# Side-chain substitutions in a minibinder against an EthD domain-containing protein

The target was an EthD domain-containing protein from Actinomycetota.

Target sequence: MADRLMLVFTNPIQGQDEAFNDWYDTRHVVDVLNVPGVVAVQRYDLAPMTLPDGDAAPAELPPPAHRYLAVYELADDPDSVMNEFLSRAADGRLPLSETLDLTSISMTTWSARGERTTVT

Starting binder sequence: NKEAKEKLTKLIKKVQKALREKKLLSKEEIKEMKEALKEFMKENPEQLTQDEKFRYYFALALLAIVIKELEEKEKKQ

This is the structural model for those sequences.
């Protein structure tokens, strides 16, 4: 995994998951991989968790804010990658879907902290 | 500050609704939405989170594409 990541949390417009995922999987992934400095993309669905039942369970938790995550591995300056991404969105080389809920997009960049730790 | 963030969310929702219904919108209505977003950003630049700024930029990008599509329709007429 690259030392720099960009995490993009998204939701589809309510009821549009199928069209959103079709666009994302067949068009968007390809367009993003064409952006200079993007070396890999992996998509993830929100994985449901079952909390223990009983007195230890929290009475009320806010629901997770996003159903989908895209992890981009970056080989270039995150600002440079983002500027090119926005430029391509604006000129039609990277068309966004109307099924993407713009009001809930969250995008952050991350640097690796130390070396990757694994079980041996 | 909450009021400004709510105003941005409402503007973006209006843009997204307009894009889903774009054959009912004039080029002037789309330009008015673009100008409303720009005026909002001019008035509130330091109060927005990074996510809110990206949402603003994506909304502008979508409006630019719709304007281009409408201009192409005018050339066919």
């Amino acid at each position: 995994m690259a030392d720099r990541l960009m995490l993009v949390f998204t939701n589809p417009i309510q009821g549009q998951d199928e069209a959103f995922n079709d666009w994302y999987d067949t068009r968007h992934v390809v367009d993003v991989l064409n952006v200079p400095g993007v070396v890999a993309v992996q998509r993830y669905d929100l994985a449901p968790m079952t909390l223990p039942d009983g007195d230890a369970a929290p009475a009320e938790l806010p629901p997770p804010a996003h159903r989908y995550l895209a992890v981009y591995e970056l080989a270039d300056d995150p600002d440079s990658v983002m500027n090119e991404f926005l430029s391509r969105a604006a000129d039609g080389r990277l068309p966004l879907s109307e099924t993407l809920d713009l009001t809930s997009i969250s995008m952050t960049t991350w640097s690796a902290r130390g070396e990757r730790t694994t079980v041996t | 500050n909450k009021e400004a963030k709510e105003k941005l969310t409402k503007l973006i929702k209006k843009v997204q609704k307009a894009l889903r219904e774009k054959k009912l919108l004039s080029k002037e209505e789309i330009k008015e939405m673009k100008e409303a977003l720009k005026e909002f950003m001019k008035e509130n630049p330091e109060q927005l989170t990074q996510d809110e700024k990206f949402r603003y930029y994506f909304a502008l990008a979508l409006l630019a594409i719709v304007i281009k599509e409408l201009e192409e329709k005018e050339k066919k007429q």

Every structure and every effect on binding described here was predicted by computer, and none was measured.

## Binder helix 3 and its neighbours

The first mutant had isoleucine in place of Leu19, serine in place of Asp51, leucine in place of Ala59 and glycine in place of Ala64. Predicted binding was greatly reduced against the starting design, the initial reference. Asp51 had hydrogen-bonded to Ser106 and the Met107 backbone on a target strand, while the other three only grazed the target. Losing those bonds was a plausible cause, but no reliable complex emerged to confirm it.

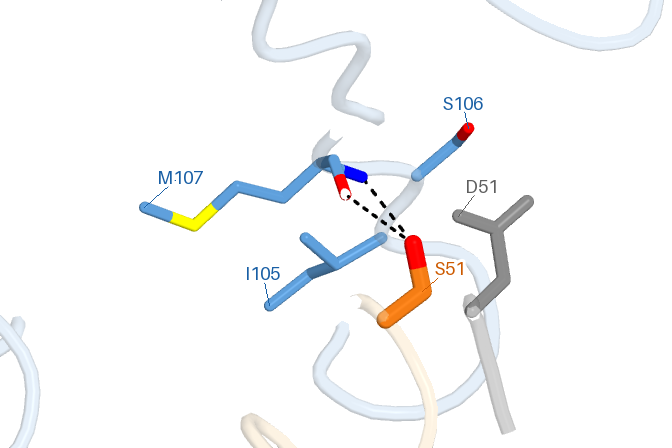
Serine in place of binder Asp51, with the old side chain gray, the new one orange, and target Ile105, Ser106 and Met107 blue. The close-ups each come from a single predicted structure, whose polar contacts are dashed; only those that persist from model to model count as bonds in the text.

Glutamate in place of Gln50, with leucine in place of Ala61, was predicted to be strongly deleterious. Gln50 had bonded to the target's Met107 backbone, and Ala61 had rested against Ala89 and Ala90 on a target helix. The mutant could not be placed with confidence, so crowding by leucine and the added charge both remained possible explanations.

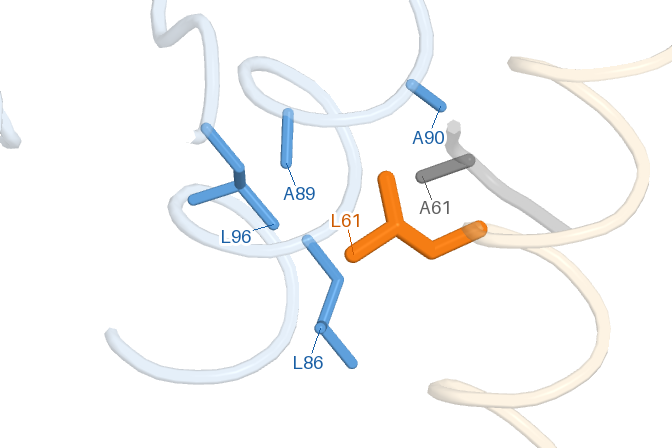
Leucine in place of binder Ala61, beside target Leu86, Ala89, Ala90 and Leu96.

Proline in place of Asp51 sharply reduced predicted binding on its own, leaving no dependable binding mode. Proline cannot make aspartate's side-chain hydrogen bonds to the target strand, and it may also have distorted helix 3.

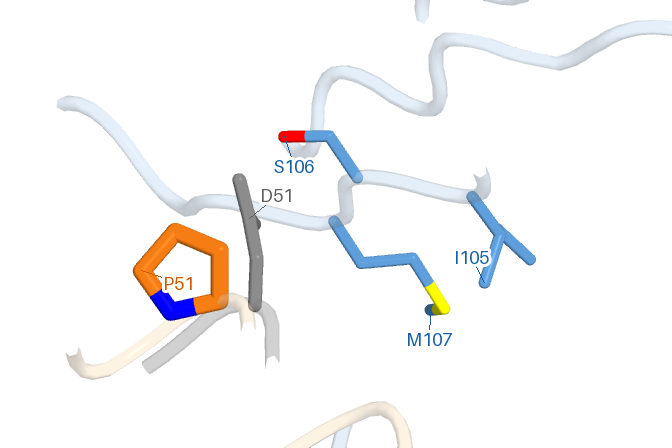
Proline in place of binder Asp51, beside target Ile105, Ser106 and Met107.

Glutamine in place of Ile65 was predicted to be beneficial. Isoleucine had only brushed target Ala89 and Gly92, whereas glutamine lay against Pro95 and hydrogen-bonded to the Leu96 backbone in a target loop. Giving that backbone a polar partner apparently outweighed the loss of a bond between binder Gln16 and target Leu100. This mutant became the reference.

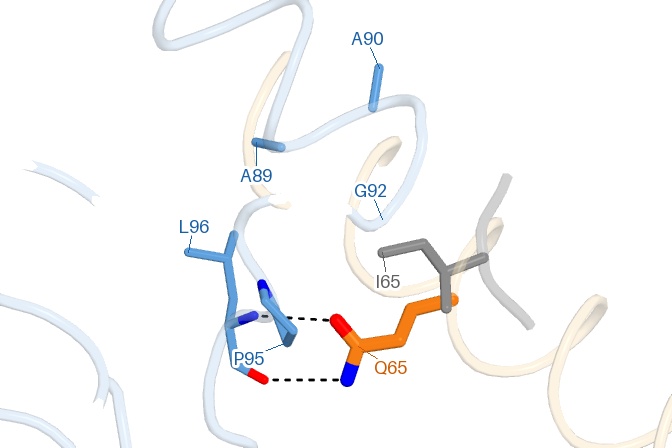
Glutamine in place of binder Ile65, near target Ala89, Gly92, Pro95 and Leu96.

Leucine in place of Phe54, with phenylalanine in place of Leu62, left predicted binding essentially unchanged, and the reference stayed. Position 54 kept target Met107 but lost Met82 and Leu86, while position 62 added target Ser97 to Leu96 and Leu102. Binder Gln16 also gained bonds to the target backbone, so gains and losses may have cancelled.

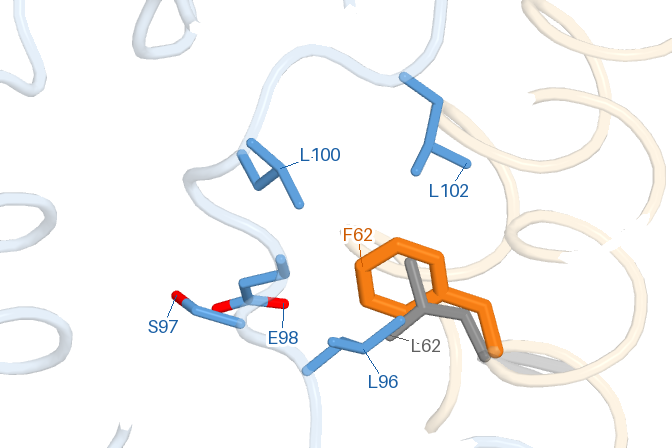
Phenylalanine in place of binder Leu62, near target Leu96, Ser97 and Leu102.

The next mutant combined isoleucine in place of Asp51, serine in place of Arg55, isoleucine in place of Phe58 and phenylalanine in place of Ala61. It was predicted to be severely deleterious and gave no credible complex. Arg55 had bonded to the backbone of target Thr103 and Ile105, and Phe58 had covered a hydrophobic patch including target Phe85, Leu96 and Ile105. With Asp51 also gone and position 61 enlarged, no single cause could be picked out.

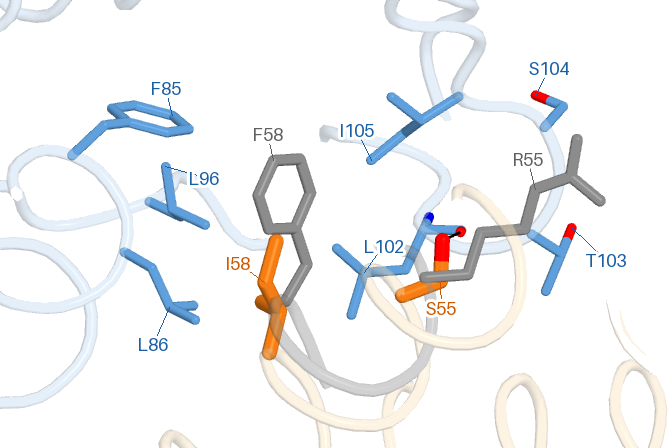
Isoleucine in place of binder Phe58 and serine in place of Arg55, near target Phe85, Leu96, Thr103 and Ile105.

## Helices 1 and 3 along the target's loops and strand

Alanine in place of Thr9, with valine in place of Leu19, improved predicted binding, and both helix 1 substitutions entered the reference. Position 9 had no lasting target contact before or after. Val19 settled against target Glu98, which leucine had hardly reached, and binder Phe58 gained target Leu100. The shorter side chain may have fitted the loop better, or alanine may have stabilised the helix; neither was tested alone.

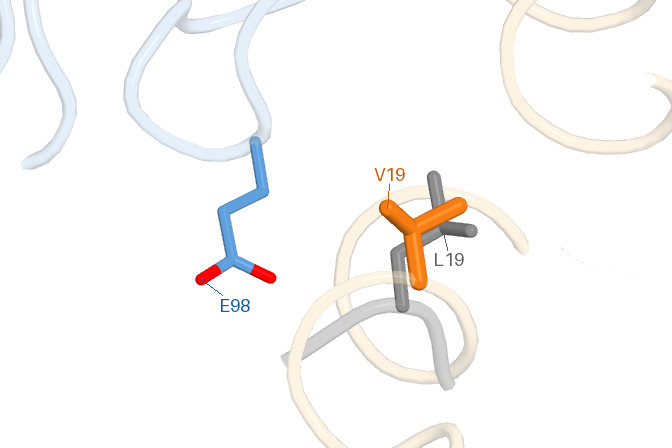
Valine in place of binder Leu19, beside target Glu98.

Glutamate in place of Asp51 was predicted to be deleterious. It kept the hydrogen bond to target Ser106 but lost the one to the Met107 backbone. Binder Arg55 and Phe58 also lost packing against target Ile105 and Leu100, respectively. Since the charge was the same, the extra methylene probably spoiled the geometry at the strand.

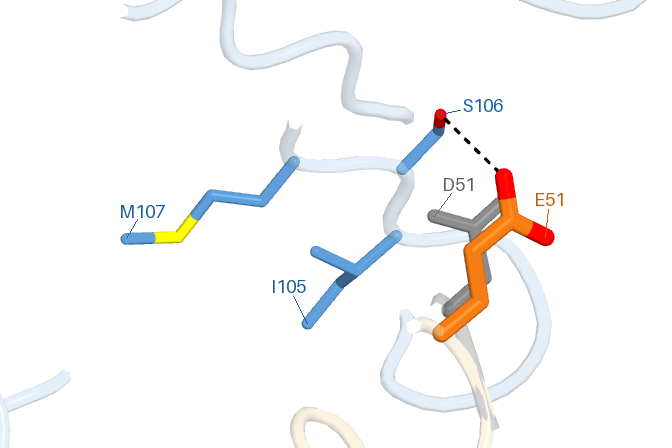
Glutamate in place of binder Asp51, beside target Ile105, Ser106 and Met107.

Histidine in place of Gln16, aspartate in place of Arg20, tyrosine in place of Phe58 and serine in place of Gln65 together reduced predicted binding greatly. His16 lacked glutamine's bond to the target's Leu102 backbone, Asp20 lost target Ile13, and binder Asp51 let go of target Ser106. Ser65 preserved glutamine's contacts, and Tyr58 still covered much of the hydrophobic patch. The lost hydrogen bonds or a hydroxyl among nonpolar groups could have been responsible.

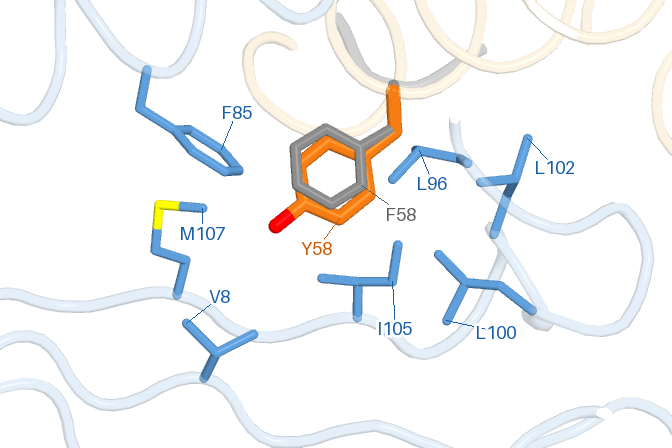
Tyrosine in place of binder Phe58, among target Phe85, Leu96, Leu100, Leu102, Ile105 and Met107.

With phenylalanine in place of Arg20, predicted binding was reduced. The ring retained target Ile13 and added the target's Gln16 and Glu98, although binder Phe58 lost target Leu100. The added contacts did not explain the result, but a positive side chain may suit the surroundings of acidic Glu98 better than a nonpolar ring.

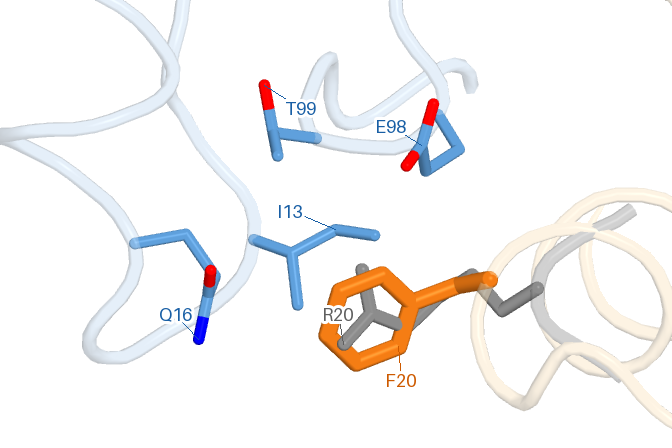
Phenylalanine in place of binder Arg20, near target Ile13, Gln16 and Glu98.

Isoleucine in place of Val15, with tyrosine in place of Phe54, was predicted to be roughly neutral and was not kept. Position 15 lost a marginal contact with target Leu102, and Tyr54 held target Met82 and Met107 but not Leu86. Along helix 1, some contacts appeared and others vanished, suggesting a rearrangement without net benefit.

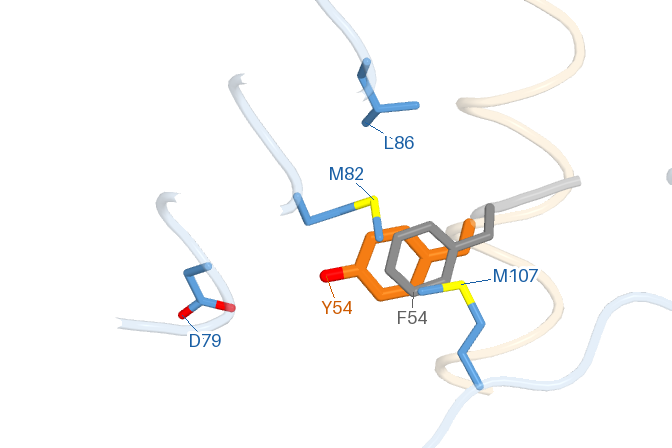
Tyrosine in place of binder Phe54, near target Met82, Leu86 and Met107.

Glutamine in place of Ile12, with asparagine in place of Lys22, caused a large fall in predicted binding. Ile12 had leaned on target Leu102 and Thr103, but glutamine kept only Leu102, and binder Gln16 lost both target Ile13 and its bond to the Leu102 backbone. Lys22 had merely skimmed target Glu98, making the loss of hydrophobic support at position 12 the likelier, though unproven, cause.

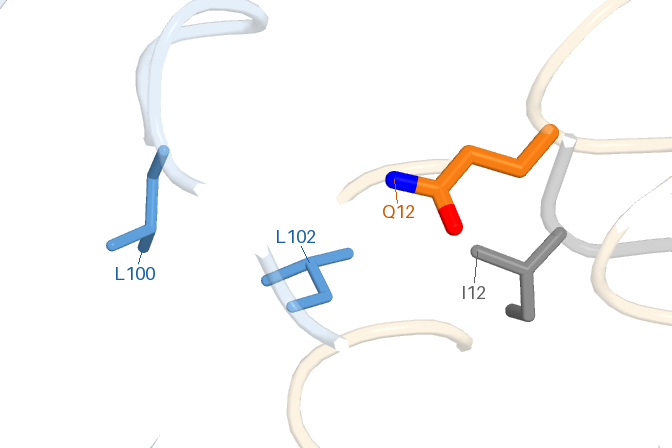
Glutamine in place of binder Ile12, near target Leu100 and Leu102, with the old binder overlaid on the new pose.

Tyrosine in place of Arg20, with leucine in place of Tyr57, was predicted to be deleterious. Tyr20 exchanged target Ile13 for contact with Glu98 and a hydrogen bond to the target's Gln16, while Leu57 still met target Leu86. Binder Val19 lost target Glu98. As with phenylalanine, a ring seemed a poor replacement for Arg20, though position 57 could have contributed.

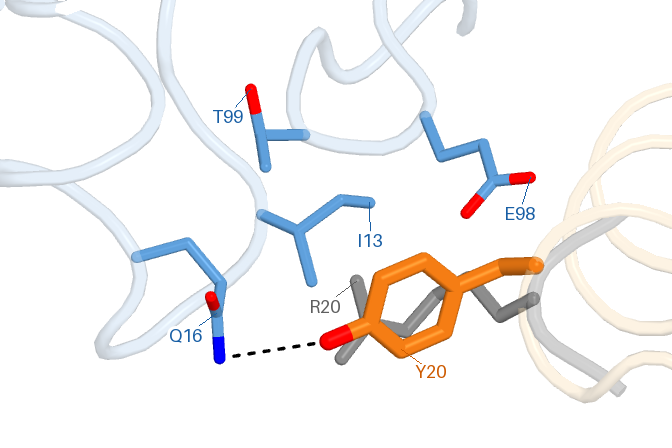
Tyrosine in place of binder Arg20, near target Ile13, Gln16 and Glu98.

## The hydrophobic centre and its rim

Alanine in place of Gln16, leucine in place of Phe54, glutamate in place of Ala59 and serine in place of Ala61 were together predicted to be highly deleterious. No trustworthy complex was obtained. Alanine could not supply glutamine's bond to the target's Leu102 backbone, and the two native alanines had become polar beside target Leu102 and Ala89. Leu54 had appeared earlier in a neutral pair, making it a weaker suspect.

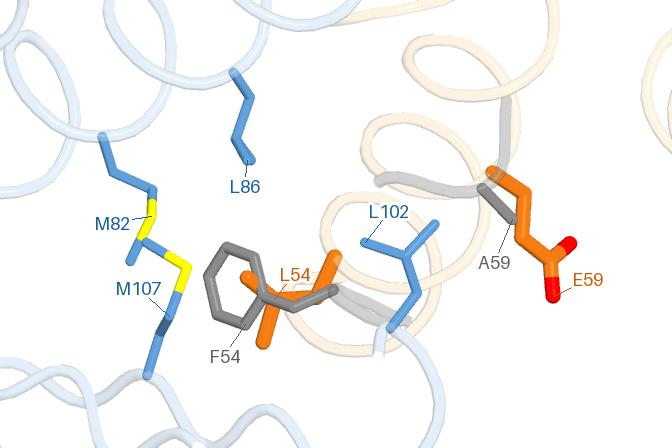
Leucine in place of binder Phe54 and glutamate in place of Ala59, near target Met82, Leu86, Leu102 and Met107.

Leucine in place of both Lys13 and Gln65 greatly reduced predicted binding. Leu13 made firmer contact with target Thr103, but Leu65 lost target Pro95 and the bond to the Leu96 backbone. Binder Phe54 and Phe58 also lost some packing. The missing hydrogen bond offered a reasonable explanation, although this pair could not separate the two substitutions.

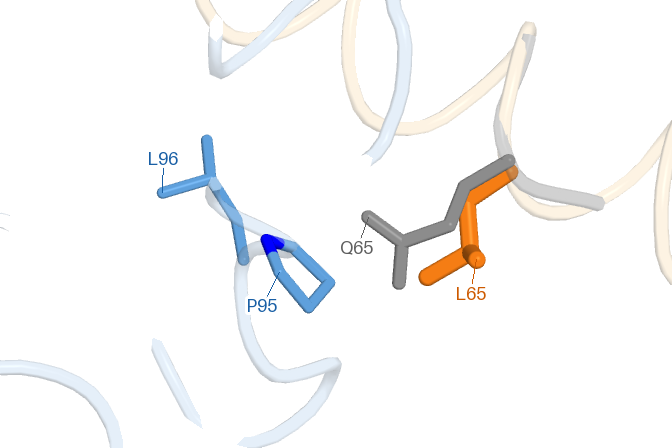
Leucine in place of binder Gln65, beside target Pro95 and Leu96.

Another mutant carried glutamine in place of Lys7, asparagine in place of Glu21, leucine in place of Phe58 and arginine in place of Lys73. Predicted binding was improved, and all four entered the reference. Only position 58 made steady target contact: leucine kept Phe85, Leu96 and Ile105, gave up Leu86 and Leu100, and added Leu102. Binder Phe54 now reached target Phe85 and Ile105, and binder Gln50 lay against target Met107. The smaller residue may have let helix 3 seat more closely, but the other substitutions could also have helped.

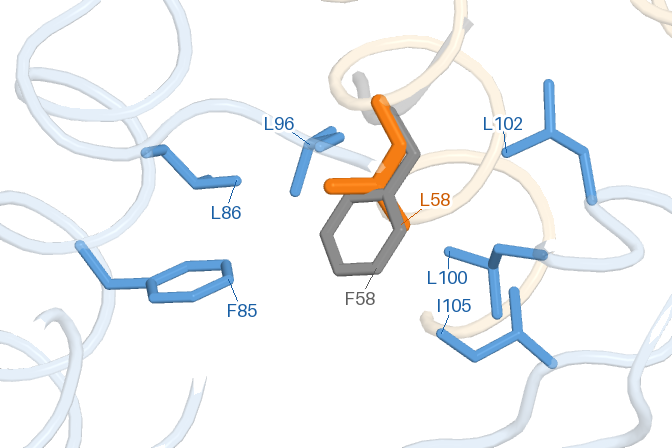
Leucine in place of binder Phe58, among target Phe85, Leu96, Leu102 and Ile105.

Leucine in place of Gln65, this time alone, was predicted to be deleterious. The residue left target Pro95 and Leu96 for Ala90, Asp91 and Gly92, forming a main-chain hydrogen bond with Ala90. Binder Gln16 and Val19 lost their contacts with target Ile13 and Glu98, respectively. Since isoleucine had also fared worse than glutamine, position 65 appeared to need a side chain able to hydrogen-bond to the loop.

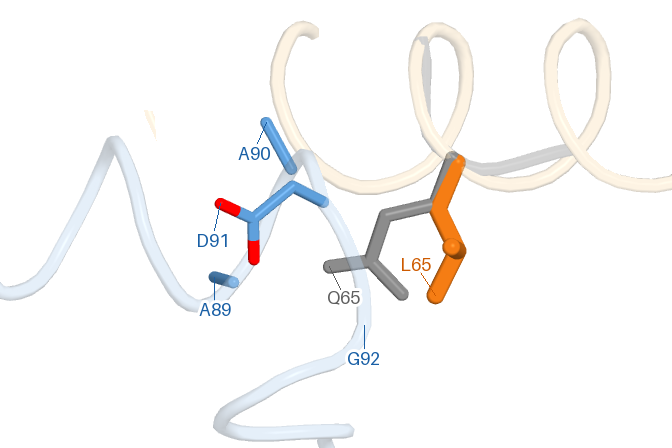
Leucine in place of binder Gln65, near target Ala90, Asp91 and Gly92, with the old binder overlaid on the new pose.

## Positions outside the contact face

Isoleucine in place of both Glu3 and Ala36 was predicted to be about neutral, so the reference was retained. These positions, on helices 1 and 2, had no persistent target contact in either form.

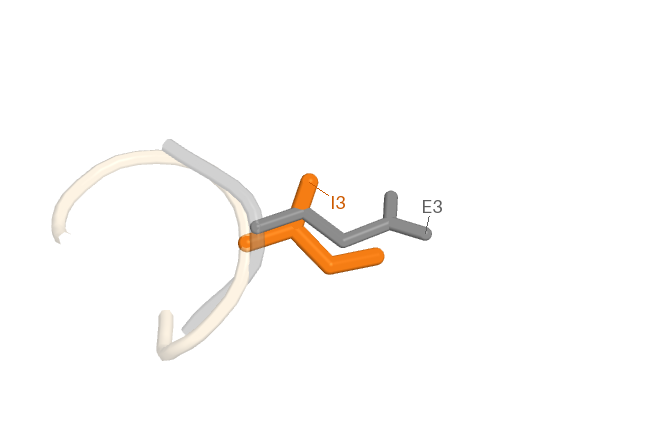
Isoleucine in place of binder Glu3, with no target residue near enough to show.

Isoleucine in place of Leu11 left predicted binding practically unchanged and was not adopted. Neither isomer engaged the target steadily, which probably explained the indifference.

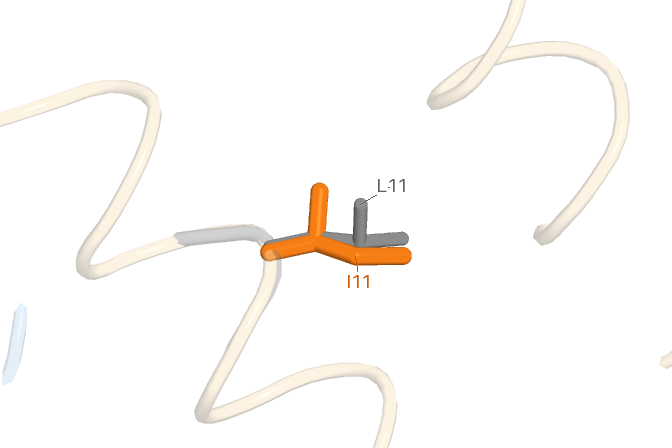
Isoleucine in place of binder Leu11, with no target residue within drawing range.

## The whole interface

The best design overall had glutamine in place of Lys7, alanine in place of Thr9, valine in place of Leu19, asparagine in place of Glu21, leucine in place of Phe58, glutamine in place of Ile65 and arginine in place of Lys73. Its predicted binding was greatly improved over the start, and its interface was modelled with confidence.

Final binder sequence: NKEAKEQLAKLIKKVQKAVRNKKLLSKEEIKEMKEALKEFMKENPEQLTQDEKFRYYLALALLAQVIKELEEREKKQ

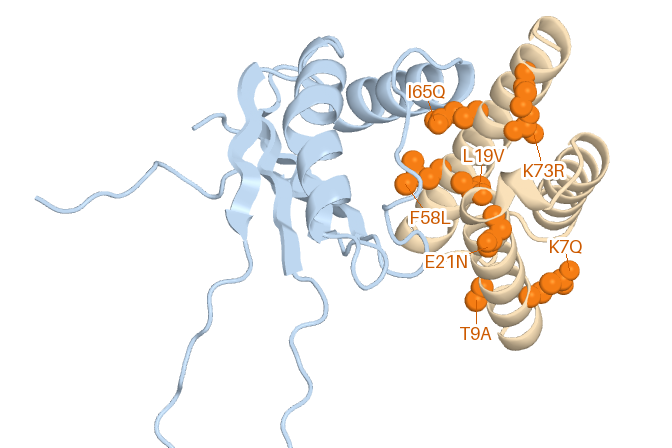
The final complex, with the target pale blue, the binder pale orange and side chains that differ from the start as orange spheres.

The predictions favoured a hydrophobic face on binder helix 3, made of Phe54, Tyr57, Leu58, Ala61 and Leu62, against the target surface around Phe85, Leu86, Ala89, Leu96, Leu102 and Ile105. Position 58 did not need a ring, and positions 54 and 62 tolerated other large, mostly nonpolar residues in the pairs tried. On binder helix 1, Ile12 and Val19 extended the packing along the target loop.

Around that centre, the predictions favoured polar side chains that reached the target's backbone: binder Gln50 and Asp51 to target Met107, binder Arg55 to target Thr103 and Ile105, and binder Gln16, Arg20 and Gln65 to target Leu102, Glu98 and Leu96, respectively.

Single substitutions gave the clearest predictions of what to avoid: proline or even glutamate at binder position 51, leucine or isoleucine at 65, and phenylalanine at 20. A polar residue at 12, anything larger than alanine at 59 or 61, and removal of binder Gln16 or Arg55 also looked unfavourable, although these were tried only alongside other substitutions.